User: The target is a signal transduction histidine kinase from Nonomuraea, possibly just one domain of it.

Target sequence: MRGGRSLAETLGEDLDEWSARTGITVETWALPDHDVPPRLADGIRRALREALANVERFSRPRVVSVAITVSPSGLRMTVADDGEGTGWELAGLRAVFAELGGRVSANHLPGQGTTLTGVVARAR

Starting minibinder: SFDTSNLTPEQKKKLAKVKKSMKKPKVKSKKELEVNLKKLKEVFPEDTEVVDQLEKMLDDYTENAYVVEILLRAIVRKIDQ

Backbone model:
């Protein structure tokens, strides 16, 4: 039983609203299939917002792909675009992942767009 | 970079199979991903560094399947231009 919208529904709405506003297509590969503690949920939403802001501001792609999973090994977030921009500003993303106890990096493959990978290992 | 200007008919056929496999955003089995990555290396034997990295990520398939799928689809999309 849910007392409100699930994390997956909330993230999906965030992605739909962003896509409608920017005209950038979102391919959603995975969203968390269960709720998580509020602090982690808030961190995931902030991280997604920061990643999408970078896509919008610096990459200008036609498509962005998103996968966000939470498993016994922790949180994994992947945001990959097919744009041409470089120079993502990672300070905000690094701050969010640091608050969660994780790390984040972005890679620019030759001839490809930017791929963000963020991870938070399971806390004991 | 993935240059298609001088592909042999056999390489074009392999590329077409990879493209068909990657048509929708769906996670494939480890074996299916390995097959697709091997085909890409056979099509682009001089540009294997990215594909080799994806293959290594499959050593931990449970954790990396989505990243590999997403990056492979992005590569295929860029090849199509």
């Amino acid at each position: 039983m849910r007392g409100g919208r699930s994390l997956a529904e909330t993230l999906g709405e965030d992605l739909d609203e962003w896509s409608a506003r920017t005209g950038i297509t979102v391919e959603t590969w995975a969203l968390p299939d269960h709720d998580v503690p509020p602090r982690l949920a808030d961190g995931i939403r902030r991280a997604l917002r920061e990643a999408l802001a970078n896509v919008e501001r610096f990459s200008r792609p036609r498509v962005v792909s998103v996968a966000i999973t939470v498993s016994p090994s922790g949180l994994r977030m992947t945001v990959a675009d097919d744009g041409e921009g470089t120079g993502w500003e990672l300070a905000g993303l690094r701050a969010v992942f640091a608050e969660l106890g994780g790390r984040v990096s972005a890679n620019h493959l030759p001839g490809q767009g930017t791929t963000l990978t963020g991870v938070v290992a399971r806390a004991r | 970079s993935f240059d298609t200007s001088n592909l042999t008919p056999e390489q074009k056929k392999k590329l077409a199979k990879v493209k068909k496999s990657m048509k929708k955003p769906k996670v494939k089995s480890k074996k299916e991903l390995e097959v697709n990555l091997k085909k890409l290396k056979e099509v682009f034997p001089e540009d294997t560094e990215v594909v080799d990295q994806l293959e290594k990520m499959l050593d931990d398939y449970t954790e990396n399947a989505y990243v590999v799928e997403i990056l492979l689809r992005a590569i295929v999309r860029k090849i199509d231009q």

All structures and binding outcomes here are predicted, and none is measured.

The first round is P25D. The binder's loop residue P25 rests against the target's W29. What happens?

Model: The variant is predicted to bind more weakly, with no reliable pose. A charged aspartate is probably a poor substitute for proline's ring against tryptophan. The starting design remains the baseline.

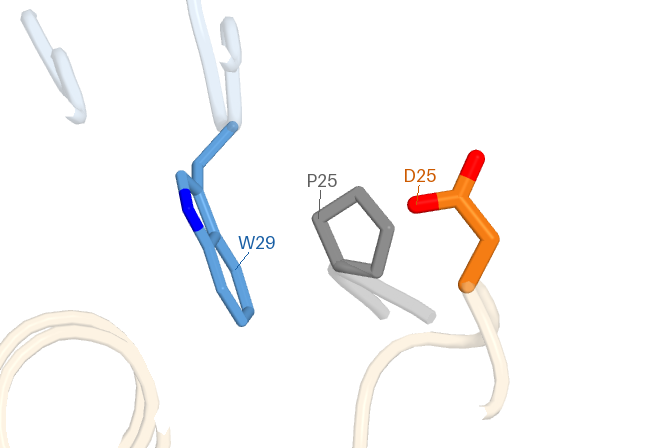
P25D, laid onto the earlier pose beside W29, with the old side chain gray, the new one orange and target residues blue. The close-ups each come from a single predicted structure, whose polar contacts are dashed; the discussion ignores those that don't recur across predictions.

User: What about P25G/R77L? Besides the proline, this replaces R77 on binder helix 4, which forms a salt bridge with target E27 and touches target V63.

Model: Predicted binding is much weaker, and the pose is uncertain. Glycine may loosen the loop, and leucine cannot pair with E27, but their effects can't be separated. Neither is kept.

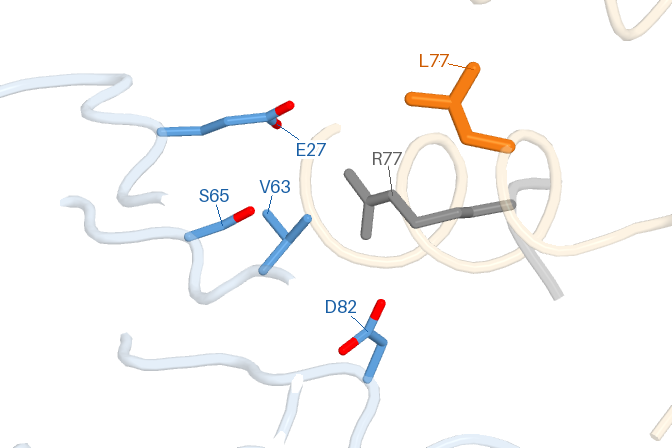
R77L near target E27, V63, S65 and D82.

User: And P25D/K26P? The binder's K26 only grazes target W29.

Model: The pair is predicted to destabilize the complex and is dropped. No dependable pose emerges, as with P25D alone, so shifting the proline one place along apparently doesn't compensate.

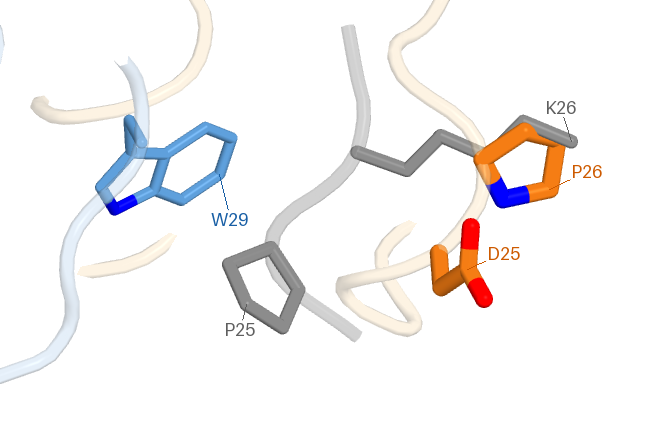
P25D/K26P, laid onto the earlier pose beside target W29.

User: Next is A74Q, on helix 4, where the alanine hardly reaches target Q112.

Model: This is predicted to bind more tightly and becomes the baseline. Q74 hydrogen-bonds to the backbone of target D81 and lies against D82. The longer side chain probably spans a gap that alanine leaves, though contacts also shift elsewhere.

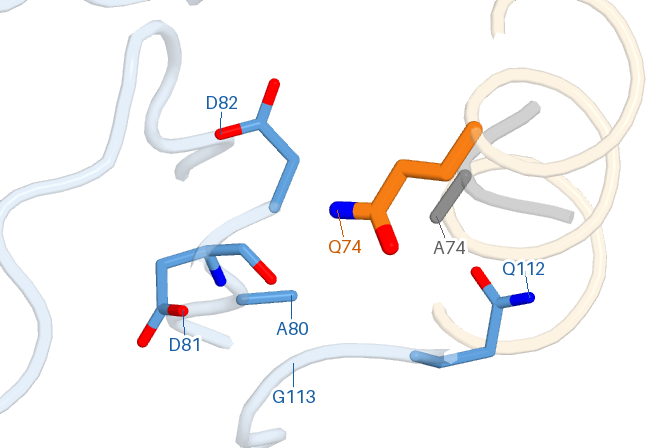
A74Q among target A80, D81, D82 and Q112.

User: In that baseline, Q53 on binder helix 3 leans on target L109. What does Q53L do?

Model: Predicted binding stays about the same, so the baseline stands. The leucine only brushes target L109 and P110, perhaps too lightly to benefit from being hydrophobic.

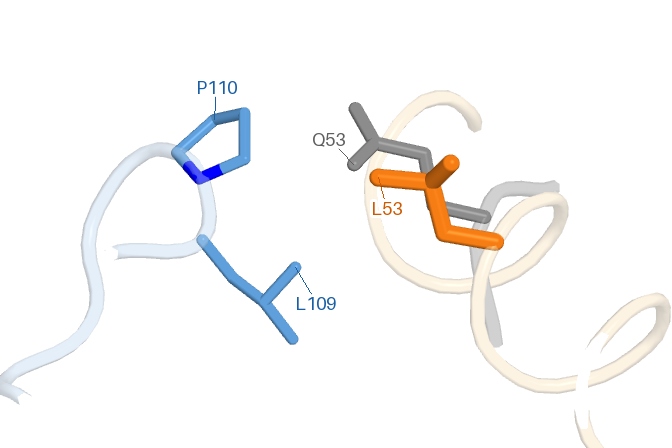
Q53L beside target L109 and P110.

User: How about Y66A/R73F, both on helix 4? Y66 covers target W29, A30, A67 and T69, while R73 touches W29 and forms a salt bridge with E27.

Model: Together they are predicted to weaken binding, and are discarded. A66 scarcely reaches the target, F73 keeps W29 but loses the salt bridge, and binder Q74 loses its hold on D81 and D82. Lost aromatic packing and lost charge pairing could both contribute.

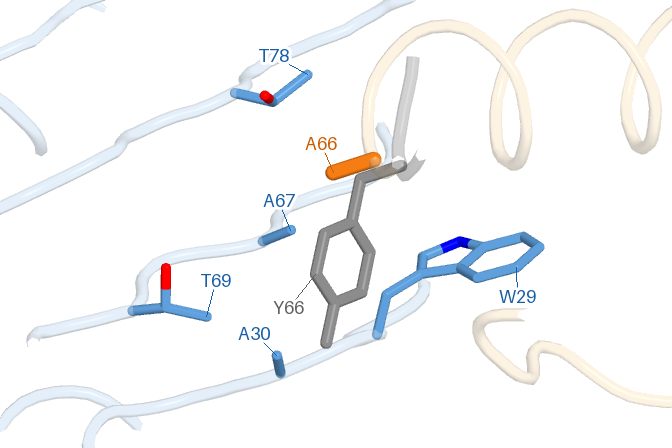
Y66A with target W29, A30, A67, T69 and T78.

User: The binder's I75 makes only glancing contact with target Q112. What about I75S?

Model: Predicted affinity hardly moves, and I75 stays. Serine gains a hydrogen bond to Q112, but an exposed bond like this may be worth little more than one to water.

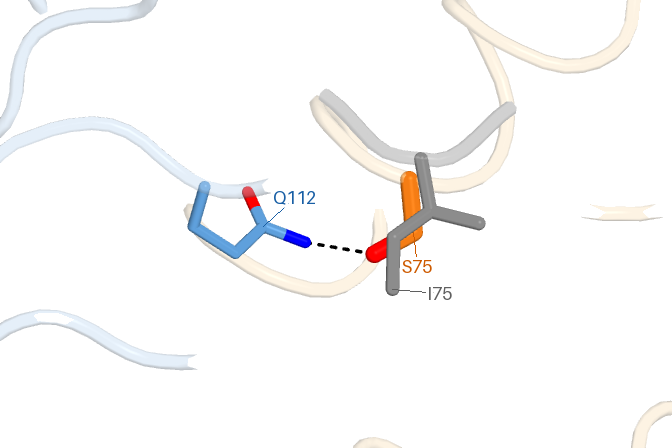
I75S beside target Q112.

User: And K26F/V27Y? Both binder loop residues just skim target W29.

Model: These are predicted to destabilize the complex severely and are set aside. With no trustworthy pose, contacts can't explain it, though two bulky rings might distort the loop next to binder P25.

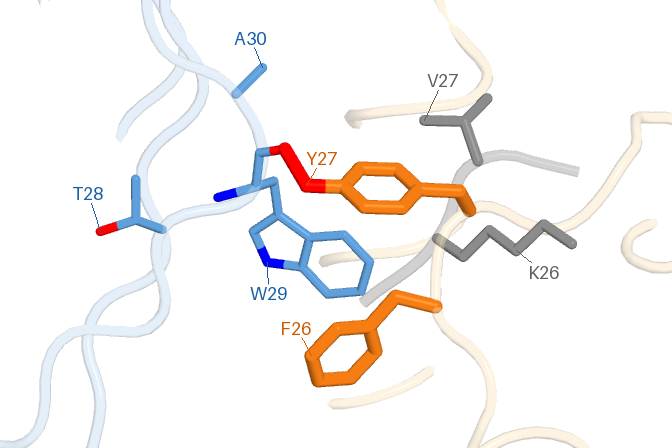
K26F/V27Y near target T28, W29 and A30.

User: I70 on helix 4 sits against target W29 and S65. What comes of I70V?

Model: The variant is predicted to bind far more weakly, without a settled pose. Valine is only one carbon smaller, which suggests this spot needs a close fit. I70 stays.

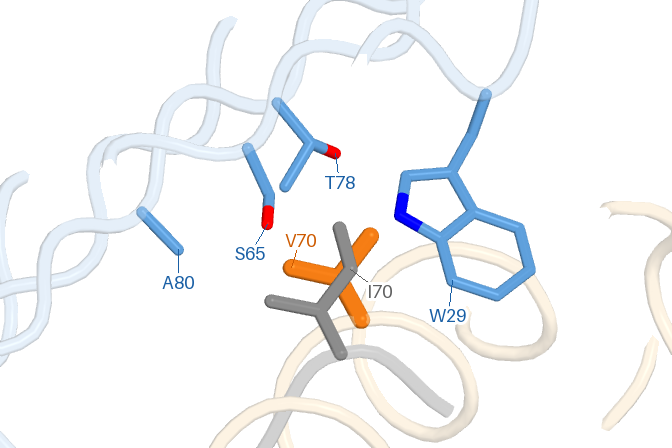
I70V among target W29, S65, T78 and A80.

User: What about Q53I/L71Q? Both binder residues currently touch target L109.

Model: Tighter binding is predicted, and the pair enters the baseline. I53 packs against target L109 and P110, while Q71 keeps L109 and adds a hydrogen bond to T115. Better hydrophobic cover and a partner for threonine's hydroxyl are both plausible reasons, and neither change is tested alone.

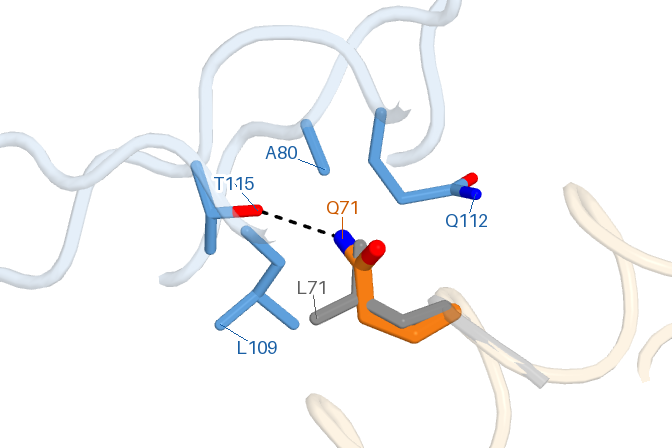
L71Q with target A80, L109, Q112 and T115.

User: Next is V67E. This binder valine lightly touches target T78, T115 and T117.

Model: The complex is predicted to be about as stable as before, so V67 stays. E67 lies against T115, and binder Q71 and Q74 gain hydrogen bonds to target Q112. The threonines' hydroxyls may make a polar neighbor tolerable.

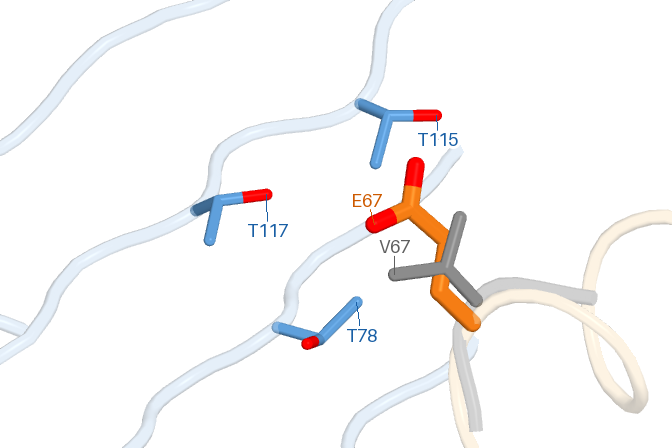
V67E beside target T78, T115 and T117.

User: And Q71F, replacing the glutamine that touches target L109 and hydrogen-bonds to T115?

Model: Predicted binding weakens sharply, so Q71 is retained. The ring contacts target L109, Q112 and T115, but the hydrogen bond goes, as does binder I53's contact with target P110. Phenylalanine is probably too bulky for this partly polar site.

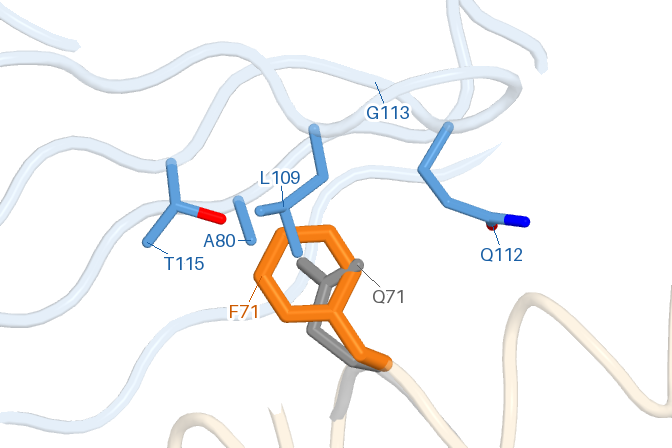
Q71F among target A80, L109, Q112 and T115.

User: What does K26Q/E63V do? Binder K26 grazes target W29, and E63 on helix 4 rests on target R76 in a salt bridge.

Model: It is predicted to bind much more weakly and isn't kept. Q26 has no lasting contact, and the valine barely reaches R76. Binder P25 also leaves W29, while E49 and I53 leave P110. Losing the charge pair may let the binder shift, but K26Q could contribute too.

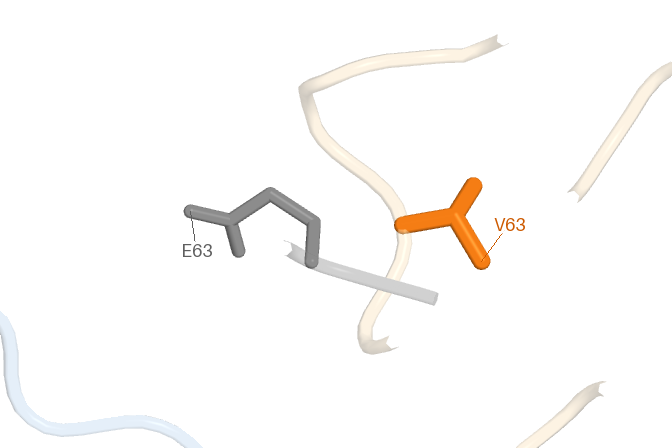
E63V, with the old binder laid onto the new pose and no target residue near enough to draw.

User: What about I70L, at the isoleucine against target W29 and S65?

Model: This is predicted to destabilize the complex greatly, leaving no credible pose, so I70 remains. Leucine has the same size but branches differently. Taken with valine's result, that suggests both length and shape matter.

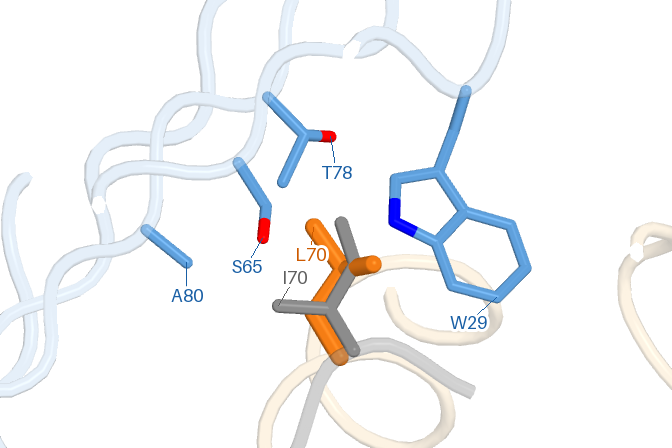
I70L among target W29, S65, T78 and A80.

User: And Y66F, at the tyrosine covering target W29, A30, A67 and T69?

Model: Predicted binding is essentially unchanged, and the baseline keeps Y66. Phenylalanine touches the same residues, so the ring seems to do the work without needing the hydroxyl.

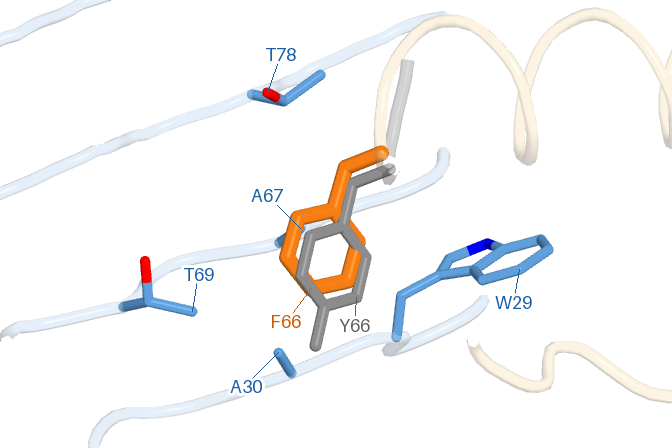
Y66F with target W29, A30, A67 and T69.

User: How does F2I/I75A fare? Both binder residues barely meet target Q112.

Model: Weaker binding is predicted, so both are dropped. I2 has no steady contact, A75 still grazes Q112, binder I53 loses target P110, and binder R77 comes near the like-charged target R62. The smaller side chains may disturb the binder's own packing, though the cause is unclear.

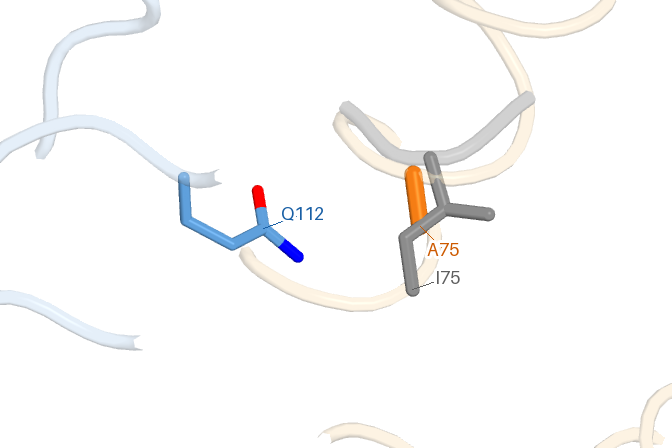
I75A beside target Q112.

User: E69 on helix 4 lies against target W29. What happens with E69S?

Model: The change is predicted to stabilize the complex substantially and joins the baseline. S69 still touches W29, binder P25 now also reaches target E27, and Q74's hydrogen bond moves to the backbone of target A80. Shedding bulk beside W29, or negative charge in the region of E27, may improve the seating, but the contacts don't settle why.

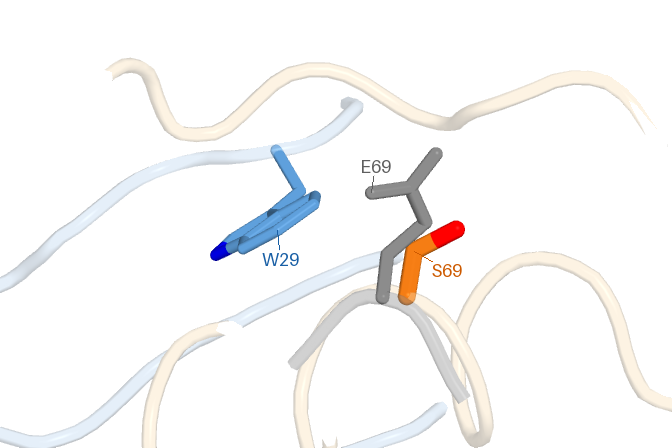
E69S beside target W29.

User: Binder Q74 now hydrogen-bonds to the backbone of target A80. What about Q74M?

Model: Predicted affinity is about level, so Q74 stays. Methionine lies along target A80, D81 and D82, and that packing apparently makes up for the hydrogen bond. Reach may matter more here than polarity.

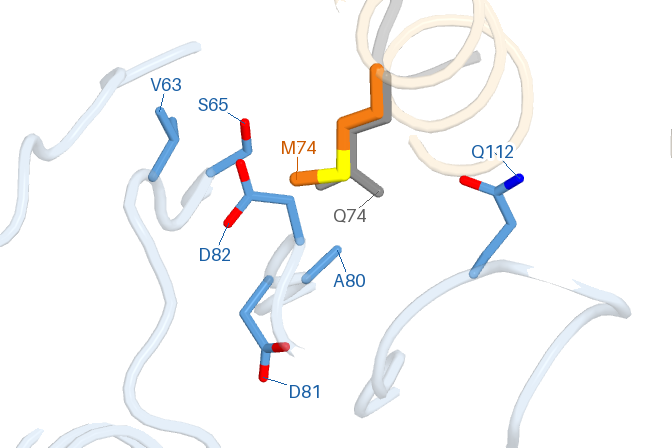
Q74M with target A80, D81, D82 and Q112.

User: And R77K, at the binder arginine that pairs with target E27 and touches target V63?

Model: It is predicted to bind about as tightly, and R77 is retained. Lysine loses V63 but keeps the salt bridge, suggesting that positive charge is the main requirement.

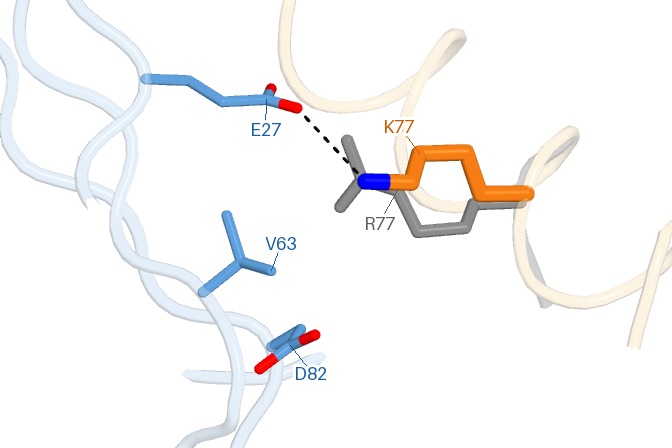
R77K with target E27, V63 and D82.

User: Which design comes out best overall?

Model: The baseline carrying Q53I/E69S/L71Q/A74Q is predicted to bind far more tightly than the start, with a confidently modelled interface.

Final sequence: SFDTSNLTPEQKKKLAKVKKSMKKPKVKSKKELEVNLKKLKEVFPEDTEVVDILEKMLDDYTENAYVVSIQLRQIVRKIDQ

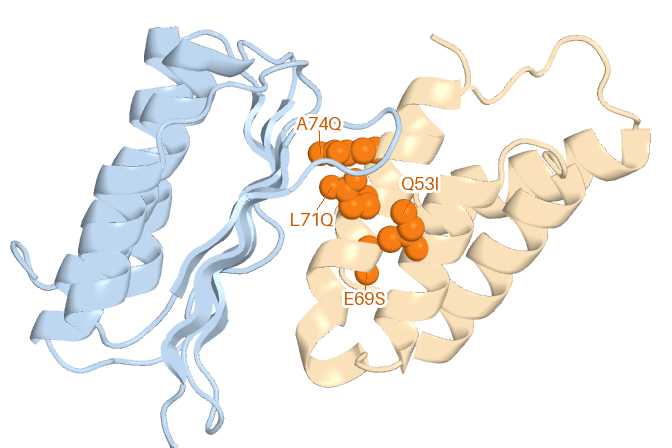
The whole final complex, with the target pale blue, the binder pale orange and side chains that differ from the start as orange spheres.

User: What does this target want from a binder?

Model: The predictions favor a helix laid across the target's strands, with close packing around its W29. On the binder, that means isoleucine at 70, a small serine at 69, proline at 25 and probably an aromatic ring at 66, either tyrosine or phenylalanine.

They also favor a long side chain at binder position 74, glutamine or methionine, reaching target A80 to D82, and the combination of I53 and Q71 against target L109, P110 and T115. Positive residues at binder 73 and 77 pair with target E27, and binder E63 pairs with target R76, although these charges are removed only alongside other changes. Binder positions 67 and 75 each tolerate a polar replacement.

The predictions argue against valine or leucine at binder position 70, phenylalanine at 71, aspartate at 25, and aromatic rings at 26 and 27 together.